# An antibody Fv against a Lactobacillus DUF771 protein

The surface this antibody covers is largely helical and rich in charged side chains. It belongs to a DUF771 domain-containing protein from Lactobacillus and centres on a helix near the C-terminus and the loop that follows it. All structures and outcomes here are computational predictions, untested by experiment.

Target sequence: MSERITVELSSKSIDKIVELLEPRVIAKLQSDRKTMIEDTVNRIINLNEFNKKYVKKTPDWIKQNIFYEFKPSWVEDIHPGKGKAFRIHEDEASQWMKEHRHEIDWNAKTI

Starting antibody: VH: QITLKESGPTLVKPTQTLTLTCTVSGFSLTEPAVHWIRQPPGKALEWLGVIFRNGSATYNAAFMSRLTITKDNSKNQVVLTMNNMDPVDTATYYCARGQDPAEKRSYWGQGTLVTVSS VL: DIQMTQSPSSLSASVGDRVTITCKASQDIDDYLAWYQQKPGKAPKLLIYQASSRATGVPDRFSGSGYGTDFTFTISSLQPEDIATYFCQQYYGTHLTFGQGTKLEIK

Predicted structure:
Amino acid sequence: MSERITVELSSKSIDKIVELLEPRVIAKLQSDRKTMIEDTVNRIINLNEFNKKYVKKTPDWIKQNIFYEFKPSWVEDIHPGKGKAFRIHEDEASQWMKEHRHEIDWNAKTI
Amino acid sequence: QITLKESGPTLVKPTQTLTLTCTVSGFSLTEPAVHWIRQPPGKALEWLGVIFRNGSATYNAAFMSRLTITKDNSKNQVVLTMNNMDPVDTATYYCARGQDPAEKRSYWGQGTLVTVSS
Amino acid sequence: DIQMTQSPSSLSASVGDRVTITCKASQDIDDYLAWYQQKPGKAPKLLIYQASSRATGVPDRFSGSGYGTDFTFTISSLQPEDIATYFCQQYYGTHLTFGQGTKLEIK
């Protein structure tokens, strides 16, 4: 049986502690939840996030030198149309990038 | 089974053009890139260039003016042409397909020694 | 071009010793780094890819680590058959570059 320690604080002190600690506790809980979700669900990411994480070129460079060249199955539609975001299955995309980096012409020009 | 094999002359005189052929088996040249890499005796490996699946080639800037890589997918051949050979170009020349993480391997030819001397 | 600086250039060790070889890249290459073994007159043999993954058939005594610019290759217990030259190779860029190599000898 664990011992319980009870501390009596003034109402003003309690409010102050909550103001200082709650954001940090919430951020920690949100970070833990985000990590757990990412570990258990294959994320769908957009082209901008795919570029920032895996390619570090431009969206147009990715379309020309990866999407149109390889037509990867992990992009739901390589021509999604005006106003529609790309839908990229991150787990498969990440693995594909590790396996195919040496097949990509990194010196290709940006259009 | 995947193999690459370099063939061509083993002795070249200075100023002559070297032509080496890499013959591949067990895979199609329509998919992987193929690299040419050389190793002077007792020295580090030196990348020469690559030809990609679409036939586009990229070269080491140090050799770019005298180096051409082409391929014929139907013949399973990748060809290196290097103009104006010099004794410093004496090396073992390899063709290689990059590492294949799915098979956890890389594929290199056995190499061919090319000696450049008068 | 991405420069790979490997050290030491040569190394002498006894059977059973732990051997460590390092490579530094002139820029961030994530984990796109391979380690090769080369014996005289032979083509290079892939040991480690993606900085830390062992290639097929490579004994557990071979390992690699690192991310970014600093990479380490380790033989946990040196065997007589491990006499060779070892080198790193980056494949982050299209222009492949190689470490100068470490010639490993048995005392």

Numbering runs sequentially along each chain rather than following an antibody scheme. Antibody residues are marked heavy-chain or light-chain. Each variant is made from, and compared with, the reference: the best design so far, initially the starting antibody.

## The stretch from target E99 to N107

Q: What does heavy-chain P101R, in CDR-H3, do?

A: The variant ranks lower. Proline rests against target E99. Arginine keeps that contact, adds a salt bridge to it and reaches target H100, but heavy-chain Q99 loses its backbone hydrogen bond to target H102. Proline's rigid ring may hold the loop in a shape worth more than the added charge pair.

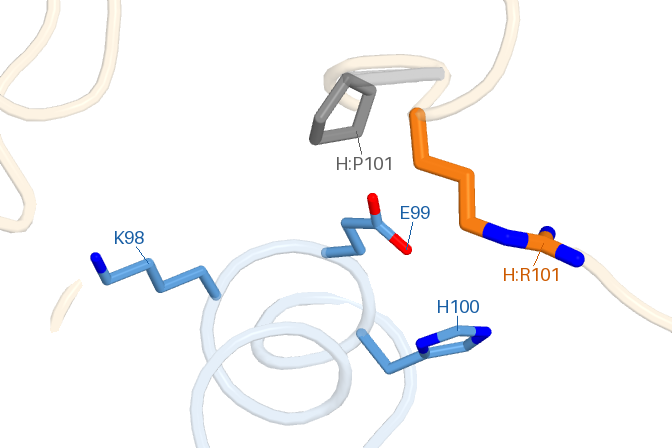
Heavy-chain P101R near target E99 and H100, with the old side chain gray, the new one orange and target residues blue. Only one of the repeated predictions is pictured each time, with dashes for its possible hydrogen bonds; the description keeps to bonds found in a majority of the models.

Q: How does heavy-chain P32E, in CDR-H1, fare?

A: Computed binding goes down sharply. Proline only grazes target E103, and the glutamate variant cannot be placed on the target with confidence. Repulsion between the two acids is a plausible cause.

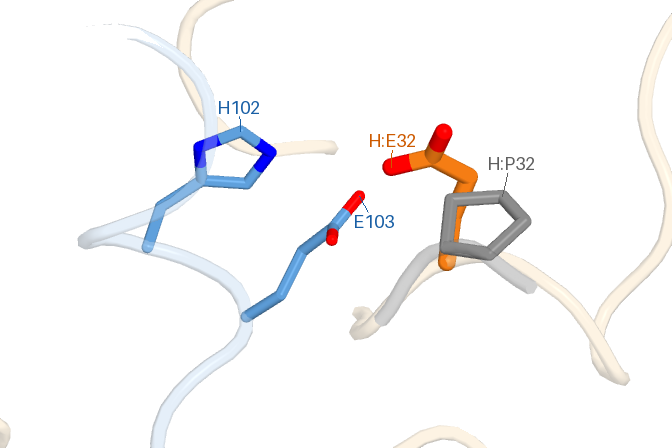
Heavy-chain P32E beside target H102 and E103.

Q: What follows from light-chain T94P, in CDR-L3?

A: The ranking barely moves, so the reference stays. Threonine hydrogen-bonds to the backbone of target W106, whereas proline lies against W106 and N107. Heavy-chain S56 gains a hydrogen bond to target D105, while light-chain Q50 loses contact with target K98. These exchanges seem to cancel.

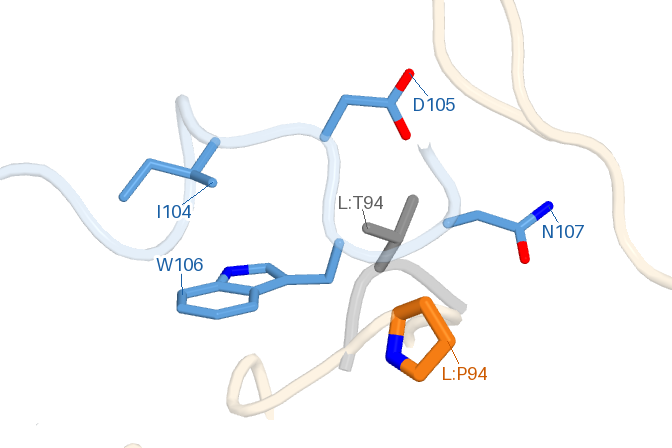
Light-chain T94P with target I104 through N107.

Q: Does heavy-chain F52Y, in CDR-H2, change anything?

A: It underperforms in silico. Both rings sit against target E103, I104 and D105, and heavy-chain T58 even gains a hydrogen bond to D105. The contacts do not explain the cost of the extra hydroxyl.

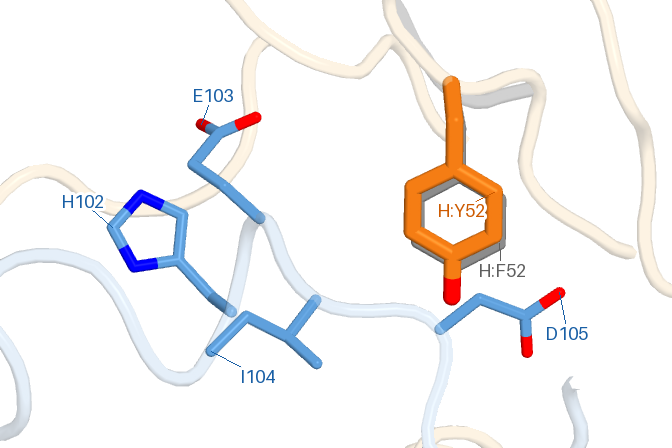
Heavy-chain F52Y next to target E103, I104 and D105.

Q: What happens with light-chain Y91F, in CDR-L3?

A: This variant ranks worse. Tyrosine only brushes target R101, while phenylalanine contacts R101 and H102 and hydrogen-bonds to R101 through its backbone. Light-chain D30 also gains a salt bridge to target K56, and light-chain H95 a hydrogen bond to target N107. These gains leave the drop unexplained.

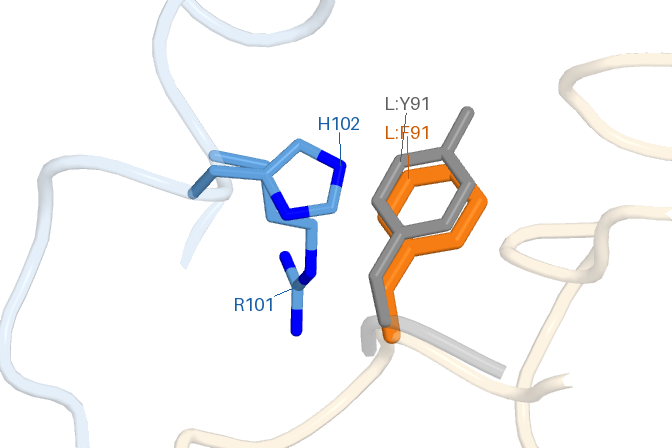
Light-chain Y91F beside target R101 and H102.

## Around target E69, F70 and E103

Q: What is the effect of heavy-chain R53I, in CDR-H2?

A: The modelled interface deteriorates severely. Arginine forms a salt bridge with target E69, hydrogen-bonds to its backbone and leans on target F70. With isoleucine, no reliable pose emerges, probably because a short, nonpolar side chain can supply neither polar interaction.

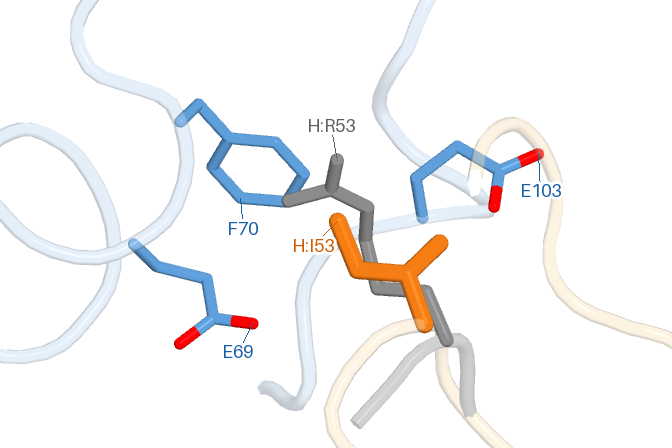
Heavy-chain R53I with target E69, F70 and E103.

Q: And heavy-chain R53K, at the same position?

A: It ranks lower, though less drastically than isoleucine. Lysine keeps the hydrogen bond to the backbone of target E69 and the contact with F70, but loses the salt bridge. Positive charge alone seems insufficient: arginine's longer reach and branched tip may let it engage backbone and side chain together.

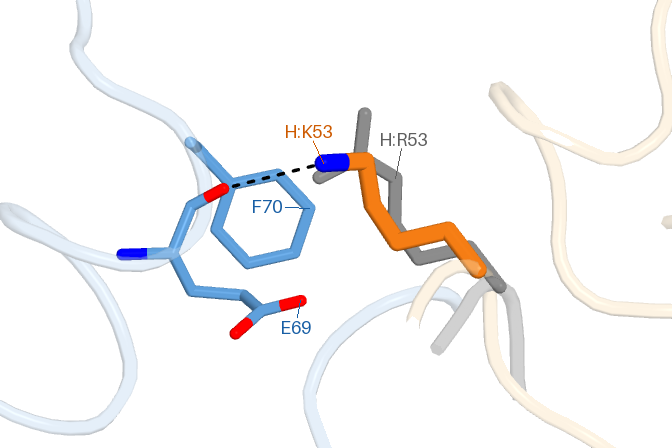
Heavy-chain R53K near target E69 and F70.

Q: Where does heavy-chain E31Y, in CDR-H1, rank?

A: It ranks lower than the reference. Neither side chain does more than skim target E103, and the backbone hydrogen bond from heavy-chain Q99 to target H102 disappears. The ring finds no new partner and may disturb the fit nearby.

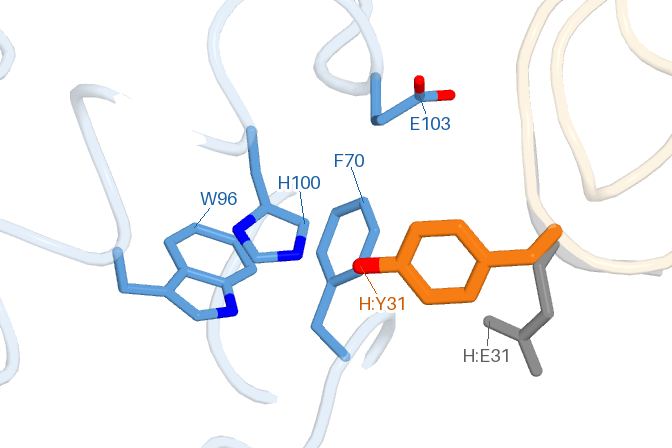
Heavy-chain E31Y with target F70, W96, H100 and E103.

## The helix around target R101 and H102

Q: How does light-chain Y92L, in CDR-L3, compare?

A: Computed binding goes down. Leucine retains the backbone hydrogen bond to target R101 but loses tyrosine's packing against it, and heavy-chain Q99 loses its backbone bond to target H102. New hydrogen bonds from light-chain Y32 and Y91 to target R101, and a salt bridge from light-chain D30 to target K56, do not compensate. A flat ring probably suits arginine's planar tip better.

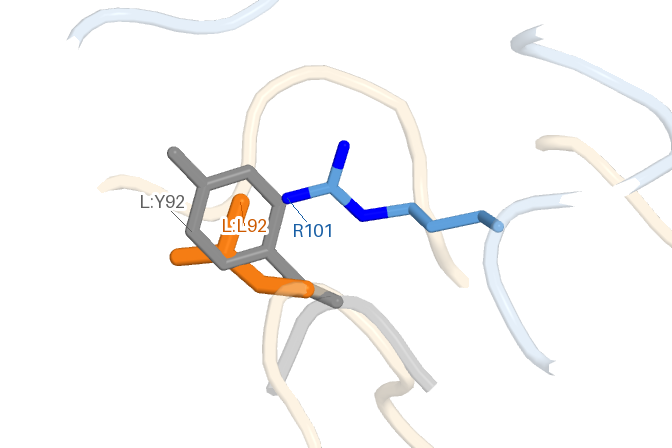
Light-chain Y92L beside target R101.

Q: What does heavy-chain P32Y do in CDR-H1?

A: It outperforms the starting antibody in silico and becomes the reference. Tyrosine packs against target E103, which proline hardly reaches, and light-chain T94 gains a hydrogen bond to target D105. Unlike glutamate at this position, a neutral ring can presumably add contact without charge repulsion.

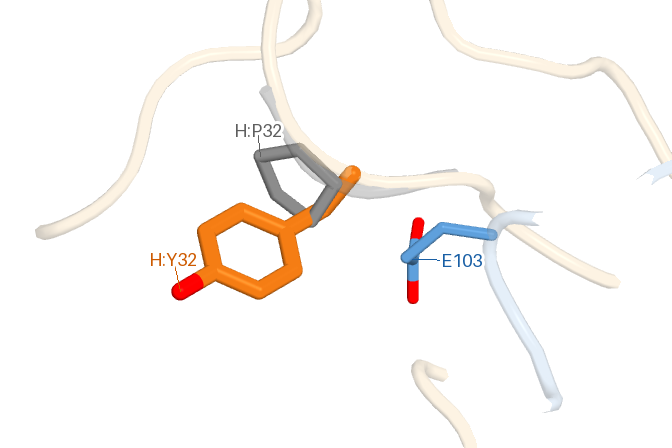
Heavy-chain P32Y next to target E103.

Q: What comes of heavy-chain Q99L, in CDR-H3?

A: The variant ranks worse. In the reference, glutamine hydrogen-bonds to target H102 through both backbone and side chain, while leucine scarcely meets it. Light-chain T94 also loses its bond to target D105, although heavy-chain T58 gains contact with target N107. The histidine appears to favor a polar partner here.

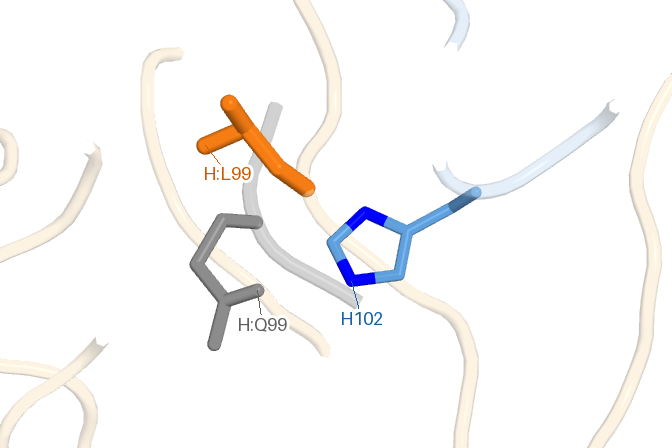
Heavy-chain Q99L beside target H102.

Q: How does heavy-chain A102R, further along CDR-H3, fare?

A: Computed binding goes up, and the mutation joins heavy-chain P32Y in the reference. Alanine is almost out of reach of target E99, whereas arginine lies against it. Heavy-chain H35 gains a hydrogen bond to target H102, while heavy-chain Y32 loses its packing against target E103. Length and positive charge may both help near this acid, although no salt bridge is modelled.

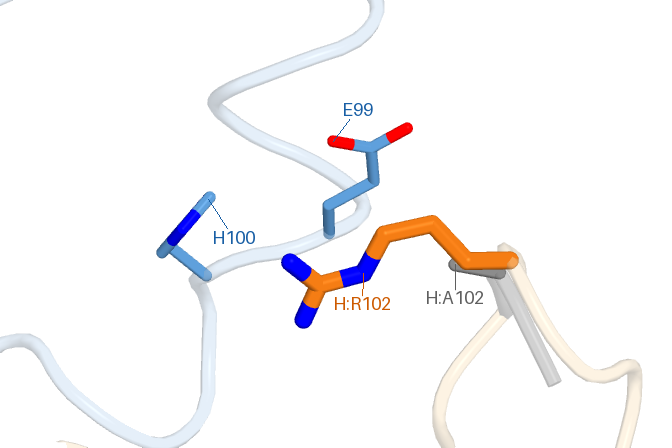
Heavy-chain A102R with target E99 and H100.

## The light-chain side of the interface

Q: What happens with light-chain D30W, in CDR-L1?

A: The modelled interface improves, making this variant the reference. Aspartate forms a salt bridge with target K56 in the previous reference. Tryptophan gives that up and spreads across target Y54, V55 and K56. Broad packing seems to be worth more on this partly nonpolar patch than the charge pair.

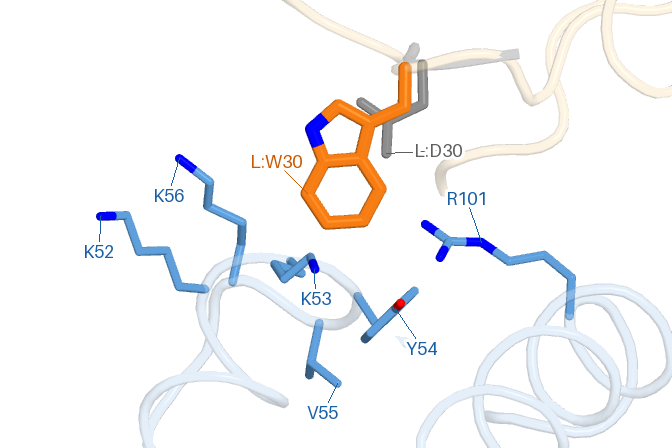
Light-chain D30W near target Y54, V55 and K56.

Q: What is the effect of light-chain T94E, in CDR-L3?

A: It ranks far lower. Threonine hydrogen-bonds to the backbone of target W106, while glutamate leaves the antibody's placement uncertain. Since proline gives up that bond at little cost in the starting antibody, the likelier problem is a negative charge near target D105.

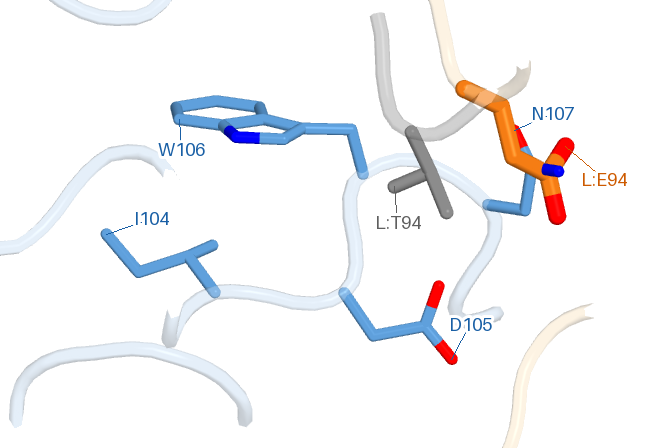
Light-chain T94E, laid onto the earlier design's pose, with target I104 through N107.

Q: How does light-chain Y32E, in CDR-L1, compare?

A: Computed binding goes down steeply. Tyrosine rests against target R101, and the glutamate variant yields no dependable pose. An acid might seem a natural partner for arginine, but the result suggests that the ring's flat surface matters more.

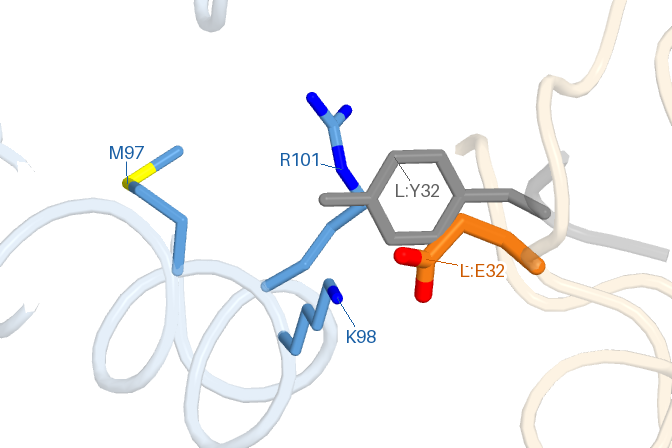
Light-chain Y32E with target M97, K98 and R101.

## The whole interface

The best design carries heavy-chain P32Y and A102R with light-chain D30W, and it ranks far higher in silico than the starting antibody.

Final antibody: VH: QITLKESGPTLVKPTQTLTLTCTVSGFSLTEYAVHWIRQPPGKALEWLGVIFRNGSATYNAAFMSRLTITKDNSKNQVVLTMNNMDPVDTATYYCARGQDPREKRSYWGQGTLVTVSS VL: DIQMTQSPSSLSASVGDRVTITCKASQDIWDYLAWYQQKPGKAPKLLIYQASSRATGVPDRFSGSGYGTDFTFTISSLQPEDIATYFCQQYYGTHLTFGQGTKLEIK

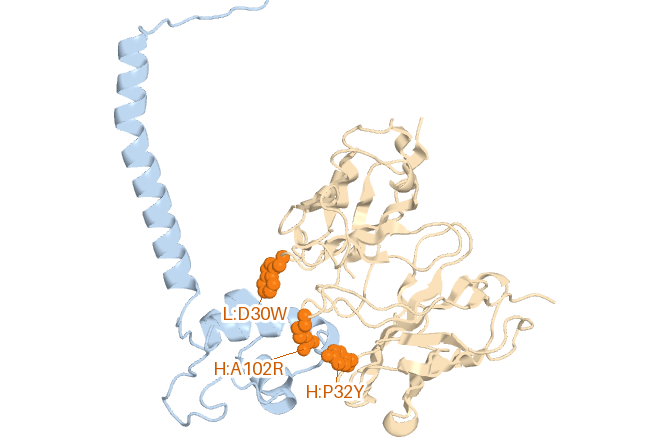
The final complex, with the target pale blue, the antibody pale orange and side chains that differ from the start as orange spheres.

## What this target wants from a binder

On the heavy-chain side, the predictions favor arginine facing target acids: at position 53 for E69 and at 102 for E99. They also favor heavy-chain Q99 as a hydrogen-bonding partner for target H102, with proline kept at heavy-chain 101. Near target E103, tyrosine is preferred at heavy-chain 32, though its packing does not persist in the final model, and phenylalanine at heavy-chain 52.

On the light-chain side, they favor aromatic surfaces: tryptophan at position 30 over target Y54 to K56, and tyrosines at light-chain 32, 91 and 92 around target R101. Light-chain 94 accepts threonine or proline.

The changes most clearly to avoid are glutamate at heavy-chain 32, light-chain 32 or light-chain 94, and isoleucine in place of heavy-chain R53. Even conservative swaps need care, since several variants gain contacts and still lose predicted binding.